The target is an HTH cro/C1-type domain-containing protein from Actinomycetota.

Target sequence: MPKAIIRKPSESTMKRDVKNMRAVLAERLYDLRSANEFSQAFLAELAGVDRKTINRIENGHFSPALDTIVRLSVALGIAPSDLLKK

Starting antibody Fv, numbered sequentially along each chain: VH: EVKLQQSGAELVKPGASVKLSCTASGFTVTDYAIHWVKQRPGQGLEWIGRIYPKIGFLKYDPKFQGKATITVDMYSNIAYLRLTSLTSEDTAVYYCGRRDKDSGIDLWGAGTTVTVSS VL: DIELTQSPSSVPVTLGESVSISCRSSTSLNPSFDIAQLYWFLQRPGQSPQLLIYYASNRFSGVSDRFSGSGSGTDFTLRISRVEAGDFGVYYCLQSGSQSSTFGSGTKLEIK

Co-folded model of the target and the binder:
Amino acid sequence: MPKAIIRKPSESTMKRDVKNMRAVLAERLYDLRSANEFSQAFLAELAGVDRKTINRIENGHFSPALDTIVRLSVALGIAPSDLLKK
Amino acid sequence: EVKLQQSGAELVKPGASVKLSCTASGFTVTDYAIHWVKQRPGQGLEWIGRIYPKIGFLKYDPKFQGKATITVDMYSNIAYLRLTSLTSEDTAVYYCGRRDKDSGIDLWGAGTTVTVSS
Amino acid sequence: DIELTQSPSSVPVTLGESVSISCRSSTSLNPSFDIAQLYWFLQRPGQSPQLLIYYASNRFSGVSDRFSGSGSGTDFTLRISRVEAGDFGVYYCLQSGSQSSTFGSGTKLEIK
Repeated sequence: MPKAIIRKPSESTMKRDVKNMRAVLAERLYDLRSANEFSQAFLAELAGVDRKTINRIENGHFSPALDTIVRLSVALGIAPSDLLKK
Repeated sequence: EVKLQQSGAELVKPGASVKLSCTASGFTVTDYAIHWVKQRPGQGLEWIGRIYPKIGFLKYDPKFQGKATITVDMYSNIAYLRLTSLTSEDTAVYYCGRRDKDSGIDLWGAGTTVTVSS
Repeated sequence: DIELTQSPSSVPVTLGESVSISCRSSTSLNPSFDIAQLYWFLQRPGQSPQLLIYYASNRFSGVSDRFSGSGSGTDFTLRISRVEAGDFGVYYCLQSGSQSSTFGSGTKLEIK
């Protein structure tokens, strides 16, 4: 019986999936912030992060550190997973 | 033209229910927070609640818990306010308003007058 | 529960004069810089409210520079310079936060 072949995931698949997750985070953060009626500046102060960081995340081209995701989730009163799911 | 068009005046009996509509034109209602505001004759503005339909976010002032229900029909682009167990205290003008993403409630309907009389 | 108390409740004003309207919150509204979520509206007789000021001090698009907002913490002020006929009506402040929003008690600006 042939042995199972373990394949390394392609670099293009990894880049695509990272890009898709950035888009999910961007949309979720925007909607959760908007539903709470926070400005970017207000949320940044509440979460203890730089306002530019909020803007970069919402533009969809930035991968924040885990600490930033947790800070935002606490400020928004949600689980961190709610920022990473549609 | 961007506007909110509210349904017409309602004359209702105590104990009944009423459902008020707020139709959005020129924008998609699911992309904005929609607020409902009450104003009794000769009185100030009272915030009832808001809905952000895209993610199902809904918040009420505690005074309106159990009295008011806010919903949105995304297909028809209409926000609704349902009021139950009507009393004379519910006689008022009811406004809907859209909150702009970067400022405040910048777009308002003309209001719907609800008169509760026996 | 956040309460907003406006003063005065009514103020008569002569055209061309200036007036200040106060909004006081029972609790601080996060006063850092210009991020307090405090809004000002005008409701003219028989009309819907209209937005004047957002985030305590920013004028909404198309609002005359005769209107200015200021304040932080618990104390906020709307100033109206050179009052015109179209400025008469009732002014409301509104706070918006994560739990609920609250309108102020209202200040009626009327012709003297």

All structures and changes in binding described here are computed predictions, not measurements.

## Mutant 1: heavy-chain 57, light-chain 32

With heavy-chain p.Phe57Ser and light-chain p.Ser32Arg in place, the target is predicted to be engaged worse than by the starting design, our first running best. Originally, Phe57 in CDR-H2 rests against target Ala35, and Ser32 in CDR-L1 hydrogen-bonds to target Glu45. The mutant cannot be placed reliably, so lost aromatic packing is only a possible cause.

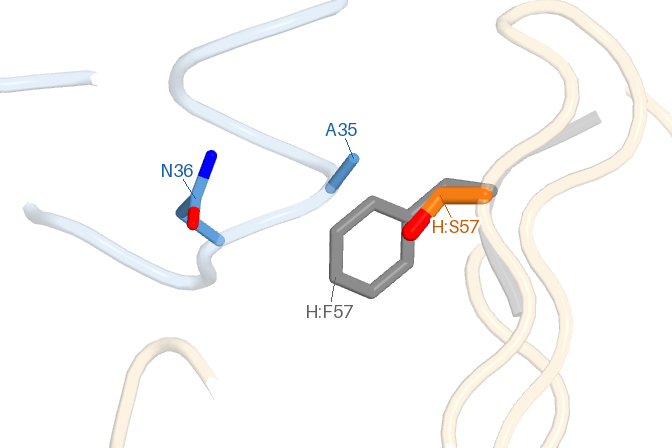
Heavy-chain p.Phe57Ser is overlaid on the earlier pose, with the old side chain gray, the new one orange, and target Ala35 and Asn36 blue. Throughout, dashed lines are the polar contacts of just the one model drawn; the text goes by what most predictions agree on, which may be fewer bonds.

## Mutant 2: light-chain 37 and 96

Light-chain p.Gln37Phe with p.Ser96Asn is likely detrimental to predicted binding, relative to the running best. Gln37 in CDR-L1 hydrogen-bonds to the target backbone at Glu37 and Ser39 and lies against target Phe38 and Phe42. Ser96 in CDR-L3 hydrogen-bonds to target Glu37. Both replacements are bulkier and may crowd the site, but their contacts are uncertain.

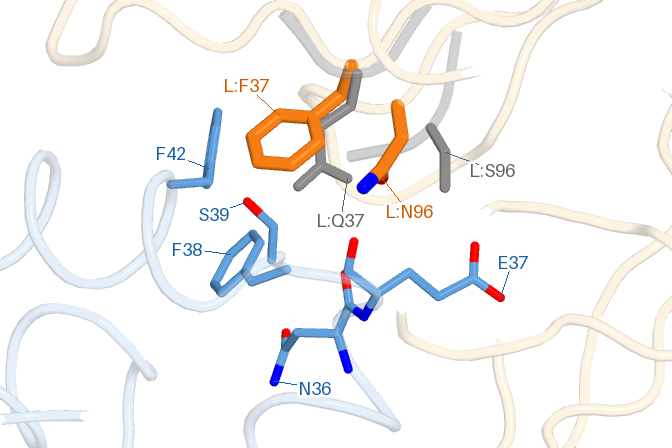
Light-chain p.Gln37Phe and p.Ser96Asn are overlaid on the earlier pose beside target Glu37, Phe38, Ser39 and Phe42.

## Mutant 3: light-chain 55

For light-chain p.Tyr55Val, the computed verdict is that binding worsens. Tyr55 in CDR-L2 leans on target Ser39. A short, branched valine probably cannot reach as far as the ring, though no dependable structure confirms this.

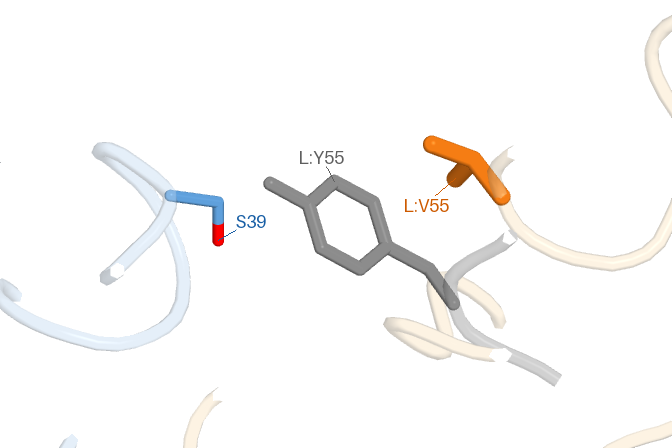
Light-chain p.Tyr55Val is shown beside target Ser39.

## Mutant 4: light-chain 55 and 96

Carrying light-chain p.Tyr55Val and p.Ser96Phe, the antibody is expected to engage the target less well than the running best. The original residues touch target Ser39 and Glu37, respectively, and the new arrangement is unresolved. Valine is already unfavorable alone, and phenylalanine fails to rescue it.

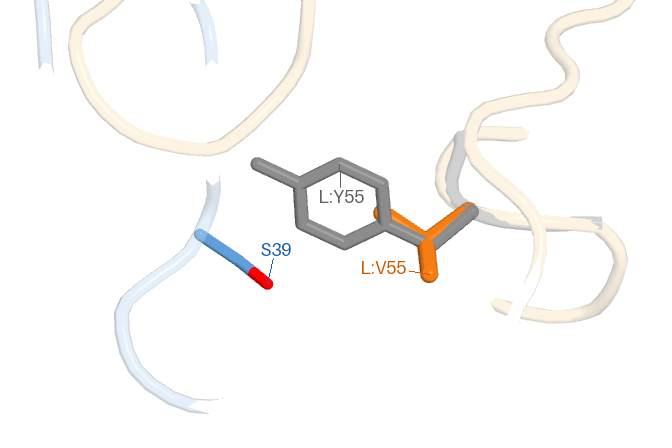
Light-chain p.Tyr55Val is overlaid on the earlier pose near target Ser39.

## Mutant 5: light-chain 37

Light-chain p.Gln37Leu is predicted to benefit binding, and this mutant becomes the running best. Leucine gives up glutamine's hydrogen bonds to the target backbone but keeps the packing against target Phe38 and Phe42. We can infer that these rings prefer a nonpolar neighbor of similar size. A buried amide must shed its water, so its hydrogen bonds may bring little net gain.

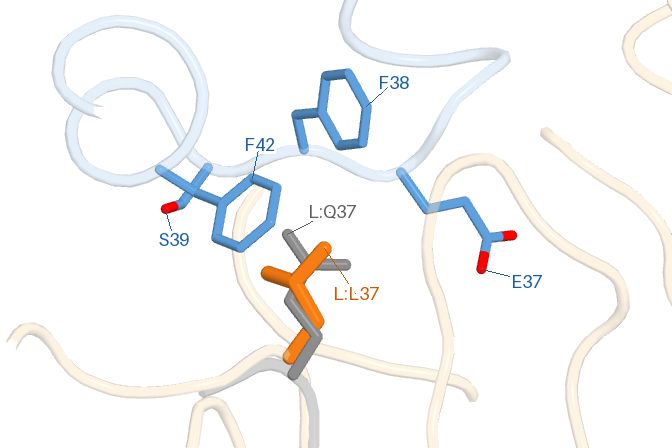
Light-chain p.Gln37Leu is shown with target Glu37, Phe38, Ser39 and Phe42.

## Mutant 6: heavy-chain 33 and 103

The verdict on heavy-chain p.Ala33Pro with p.Ser103Glu is weaker modelled binding. Ala33 in CDR-H1 only grazes target Glu37, and Ser103 in CDR-H3 has no lasting target contact. Proline could distort its loop, or the added charge could be unwelcome near an acidic surface. Without a trustworthy pose, both remain guesses.

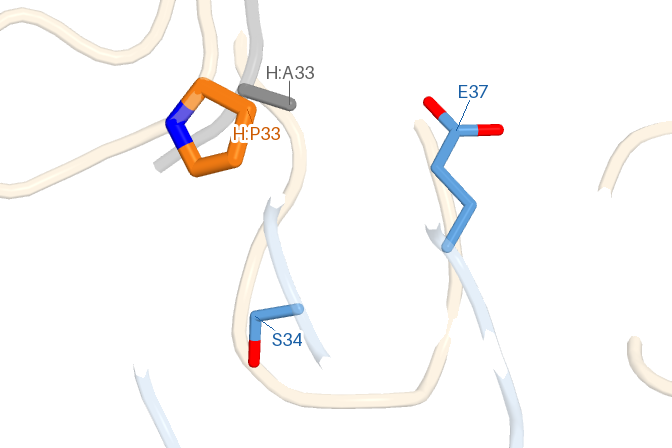
Heavy-chain p.Ala33Pro is shown near target Ser34 and Glu37.

## Mutant 7: heavy-chain 50, light-chain 34

With heavy-chain p.Arg50Asn and light-chain p.Asp34Phe, predicted engagement is far worse than for the running best. Arg50 in CDR-H2 forms a salt bridge with target Glu37 and hydrogen-bonds to the backbone of target Ala35. Asp34 in CDR-L1 has no regular target partner. Losing arginine's charge and reach is the natural suspect, but the swaps are not separated and the new geometry is uncertain.

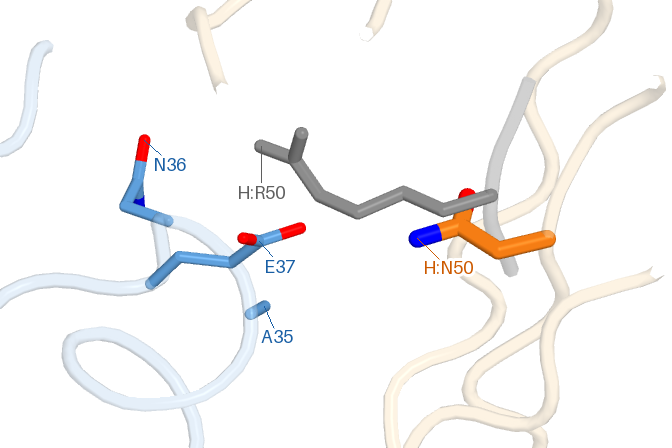
Heavy-chain p.Arg50Asn is shown with target Ala35, Asn36 and Glu37.

## Mutant 8: light-chain 98

Light-chain p.Ser98Phe is expected to be highly detrimental to binding, relative to the running best. Ser98 in CDR-L3 sits against target Phe38. Two aromatic rings can pack well given room, but no reliable complex emerges here, suggesting that the space is too small.

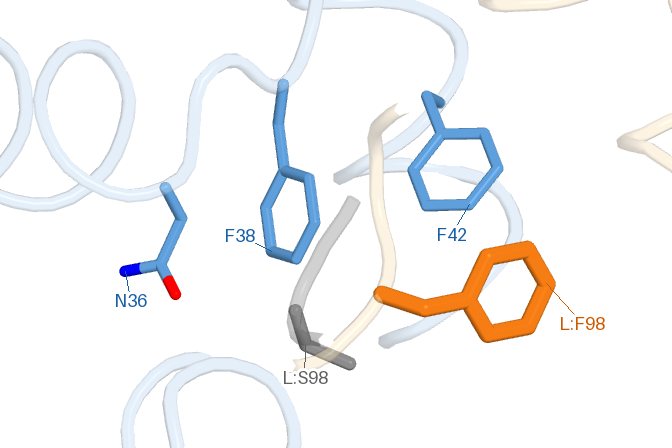
Light-chain p.Ser98Phe is shown with target Asn36, Phe38 and Phe42.

## Mutant 9: heavy-chain 56

For heavy-chain p.Gly56Asn, computed binding improves, and the swap joins light-chain Leu37 in the running best. Neither residue at this CDR-H2 position makes persistent contact with the target. However, neighboring heavy-chain Phe57 now reaches target Asn36, so the benefit may be indirect, through the shape of the loop.

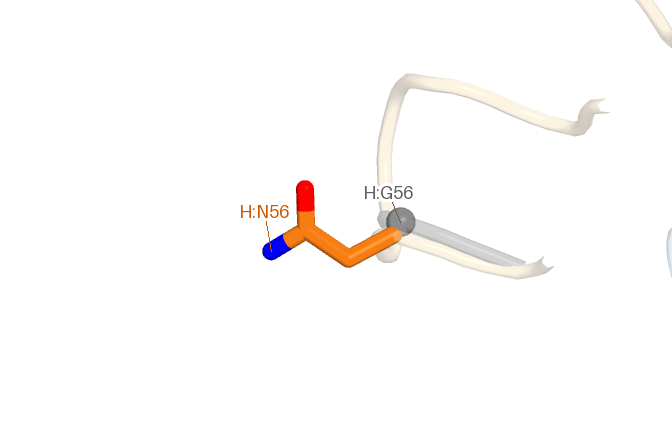
Heavy-chain p.Gly56Asn is shown with no target residue close enough to draw.

## Mutant 10: heavy-chain 52

With heavy-chain p.Tyr52Asp in place, the target is predicted to be engaged far worse than by the running best. Tyr52 in CDR-H2 covers Asp31, Ser34 and Ala35 on a target helix and hydrogen-bonds to that Asp31. The mutant's placement is unclear, but aspartate would offer less surface and bring like charges together.

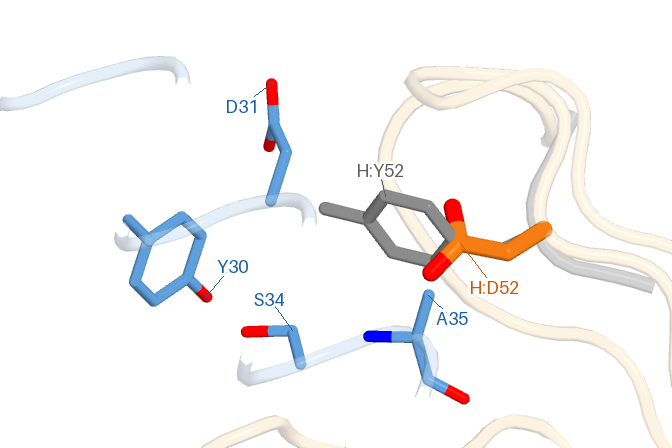
Heavy-chain p.Tyr52Asp is overlaid on the earlier pose with target Tyr30, Asp31, Ser34 and Ala35.

## Mutant 11: light-chain 37

Light-chain p.Leu37Tyr is likely very harmful to modelled binding, relative to the running best. Leucine fits against target Phe38 and Phe42, whereas tyrosine yields no convincing pose. An aromatic ring is probably too large here, which also fits the phenylalanine in mutant 2.

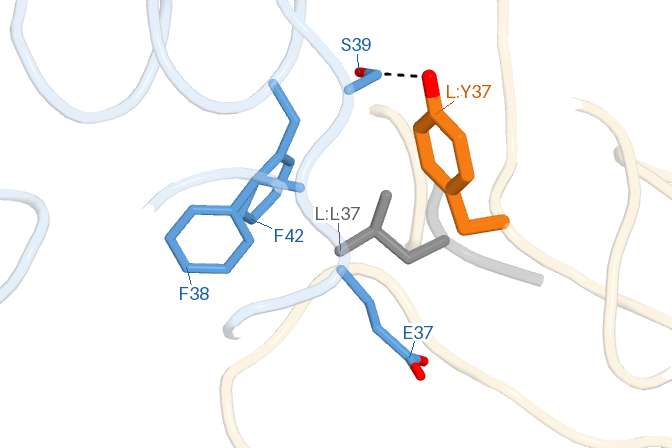
Light-chain p.Leu37Tyr is shown with target Glu37, Phe38, Ser39 and Phe42.

## Mutant 12: heavy-chain 52, light-chain 37

The verdict on heavy-chain p.Tyr52Phe with light-chain p.Leu37Tyr is much weaker predicted binding. Phenylalanine lacks the hydroxyl that bonds to target Asp31, and the new contacts cannot be assigned. Because the light-chain swap is very damaging alone, we cannot tell what that hydroxyl is worth.

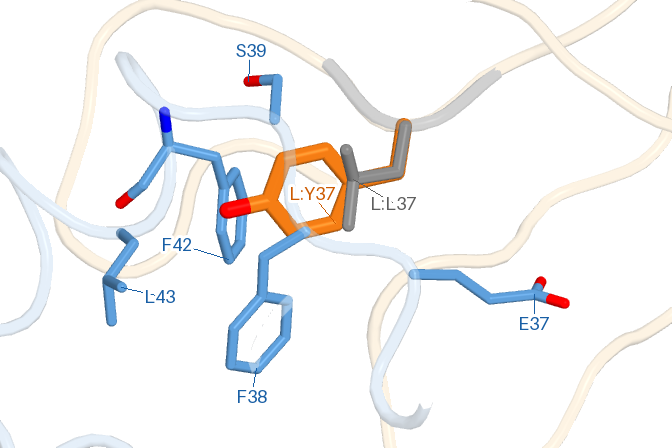
Light-chain p.Leu37Tyr is overlaid on the earlier pose near target Phe38, Phe42 and Leu43.

## Mutant 13: heavy-chain 33, light-chain 98

With heavy-chain p.Ala33Asn and light-chain p.Ser98Thr, the target is predicted to be engaged far better than by the running best, and both swaps are carried forward. Where alanine only brushes target Glu37, Asn33 packs against it and hydrogen-bonds to the backbone of target Ser34. Ser98 by now just skims target Asn36 and Phe38, while threonine, with its extra methyl group, settles against target Phe38 and Leu46.

Meanwhile, heavy-chain Ile55 leaves target Ala35, and light-chain Ser96 loses its hydrogen bond to target Glu37. Both modest enlargements plausibly fill gaps, but neither can be credited alone.

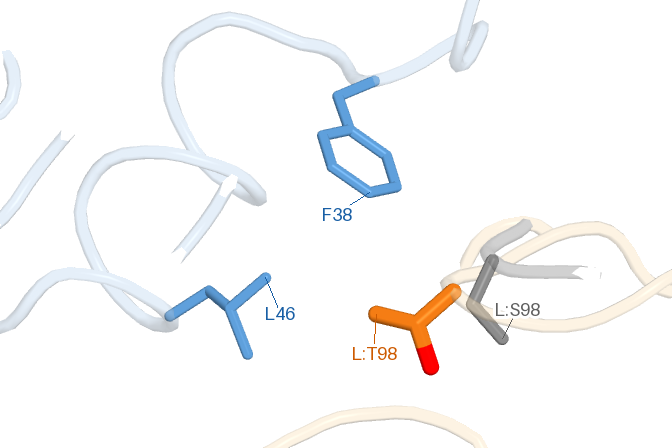
Light-chain p.Ser98Thr is shown with target Phe38 and Leu46.

## Mutant 14: heavy-chain 52, light-chain 32

Heavy-chain p.Tyr52Leu with light-chain p.Ser32Thr is expected to be strongly detrimental to binding, relative to the new running best. Leu52 still touches target Ser34 and Ala35 but loses target Asp31, and heavy-chain Phe57 parts from target Asn36. Thr32 turns a marginal contact with target Glu45 into packing and hydrogen bonding. The heavy-chain losses seem to outweigh that gain.

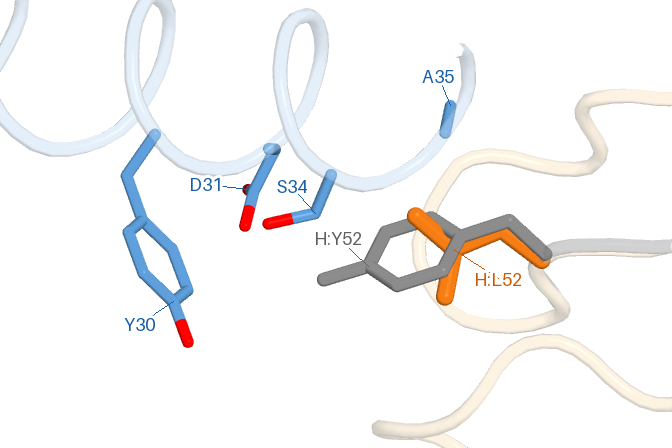
Heavy-chain p.Tyr52Leu is shown with target Tyr30, Asp31, Ser34 and Ala35.

## Mutant 15: light-chain 32

For light-chain p.Ser32His, computed binding holds about steady, and the running best is retained. Histidine hydrogen-bonds to and rests against target Glu45, which serine hardly reaches, but light-chain Pro31 loses its contact with that glutamate. The changes may simply cancel.

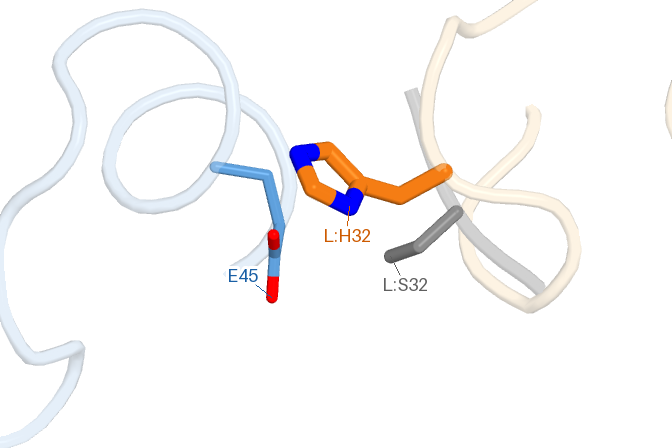
Light-chain p.Ser32His is shown beside target Glu45.

## Mutant 16: heavy-chain 33, light-chain 98

With heavy-chain p.Asn33Val and light-chain p.Thr98Ser, modelled engagement falls far below that of the running best. Valine's side chain cannot hydrogen-bond to the backbone of target Ser34 and only grazes that region. Serine loses target Leu46 and scarcely meets target Phe38. Heavy-chain Phe57 also loses target Asn36.

Heavy-chain Lys54 regains packing with target Glu27, and light-chain Ser96 its bond to target Glu37, apparently without compensating. This supports the pair from mutant 13 but still does not separate its members.

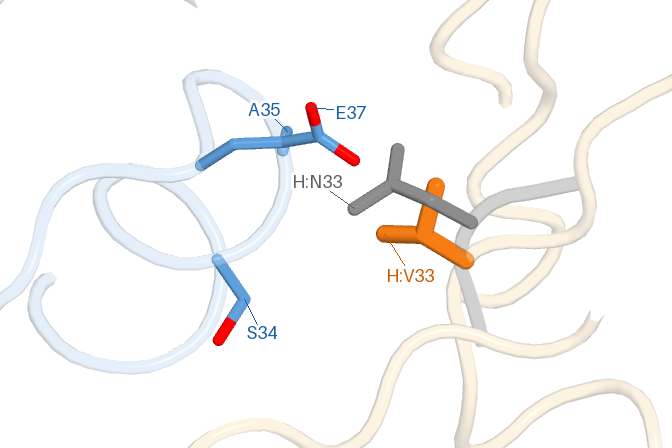
Heavy-chain p.Asn33Val is shown with target Ser34, Ala35 and Glu37.

## Mutant 17: light-chain 96

Light-chain p.Ser96Phe is predicted to be very detrimental to binding, relative to the running best. Serine lightly touches target Asn36 and Glu37, while phenylalanine presses against that glutamate. Heavy-chain Asn33 and His35 gain contacts with it too, but heavy-chain Arg50 loses its salt bridge to it and picks up target Asn36. Covering a carboxylate with a nonpolar ring while removing a countercharge probably costs more than the added contacts return.

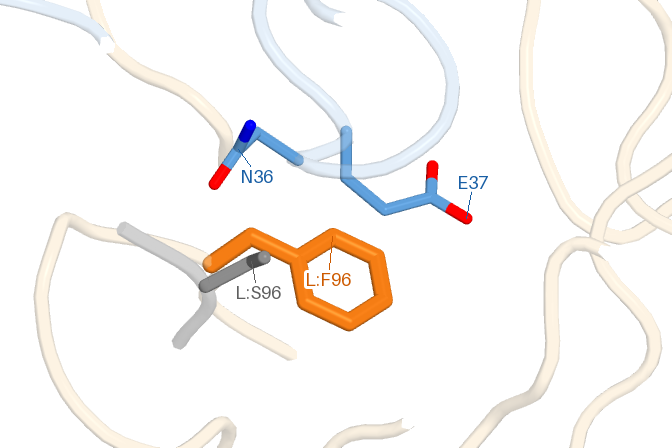
Light-chain p.Ser96Phe is shown with target Asn36 and Glu37.

## What the target wants

The overall best is mutant 13, carrying heavy-chain p.Ala33Asn and p.Gly56Asn with light-chain p.Gln37Leu and p.Ser98Thr. It is predicted to bind far better than the starting design, and its interface is modelled with confidence.

Final sequence: VH: EVKLQQSGAELVKPGASVKLSCTASGFTVTDYNIHWVKQRPGQGLEWIGRIYPKINFLKYDPKFQGKATITVDMYSNIAYLRLTSLTSEDTAVYYCGRRDKDSGIDLWGAGTTVTVSS VL: DIELTQSPSSVPVTLGESVSISCRSSTSLNPSFDIALLYWFLQRPGQSPQLLIYYASNRFSGVSDRFSGSGSGTDFTLRISRVEAGDFGVYYCLQSGTQSSTFGSGTKLEIK

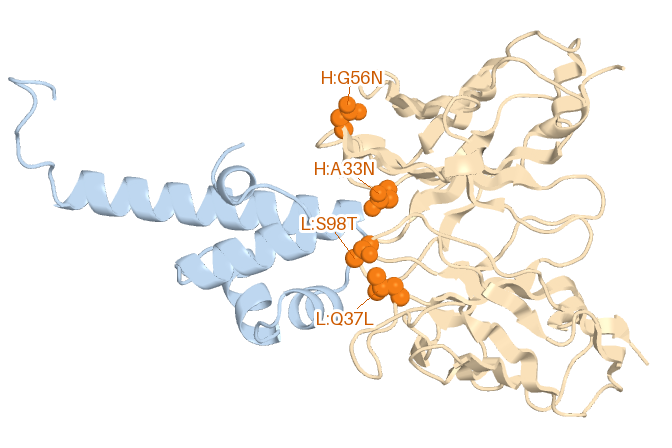
The whole final complex shows the target in pale blue and the binder in pale orange, with side chains changed from the start as orange spheres.

The predictions favor positive and polar partners around target Glu37: salt bridges from heavy-chain Arg50 and Arg99, and a hydrogen bond from heavy-chain His35. Along the adjoining helix, they favor heavy-chain Tyr52 against target Asp31, with heavy-chain Lys54 pairing with target Glu27 and Asp31. Heavy-chain Ile55 and Phe57 supply nonpolar packing, perhaps helped by Asn56 between them.

Around target Phe38, Phe42 and Leu46, the preferred surface is compact and largely nonpolar, formed by light-chain Ile35, Leu37 and Thr98. That threonine is favored together with heavy-chain Asn33, which bonds to the target backbone. Light-chain Tyr55 is best left against target Ser39.

The predictions argue against aromatic rings at light-chain 37, 96 and 98, against shortening heavy-chain Tyr52 or light-chain Tyr55, and against disturbing the heavy-chain Arg50 salt bridge. Extra contacts with target Glu45 bring no evident predicted gain.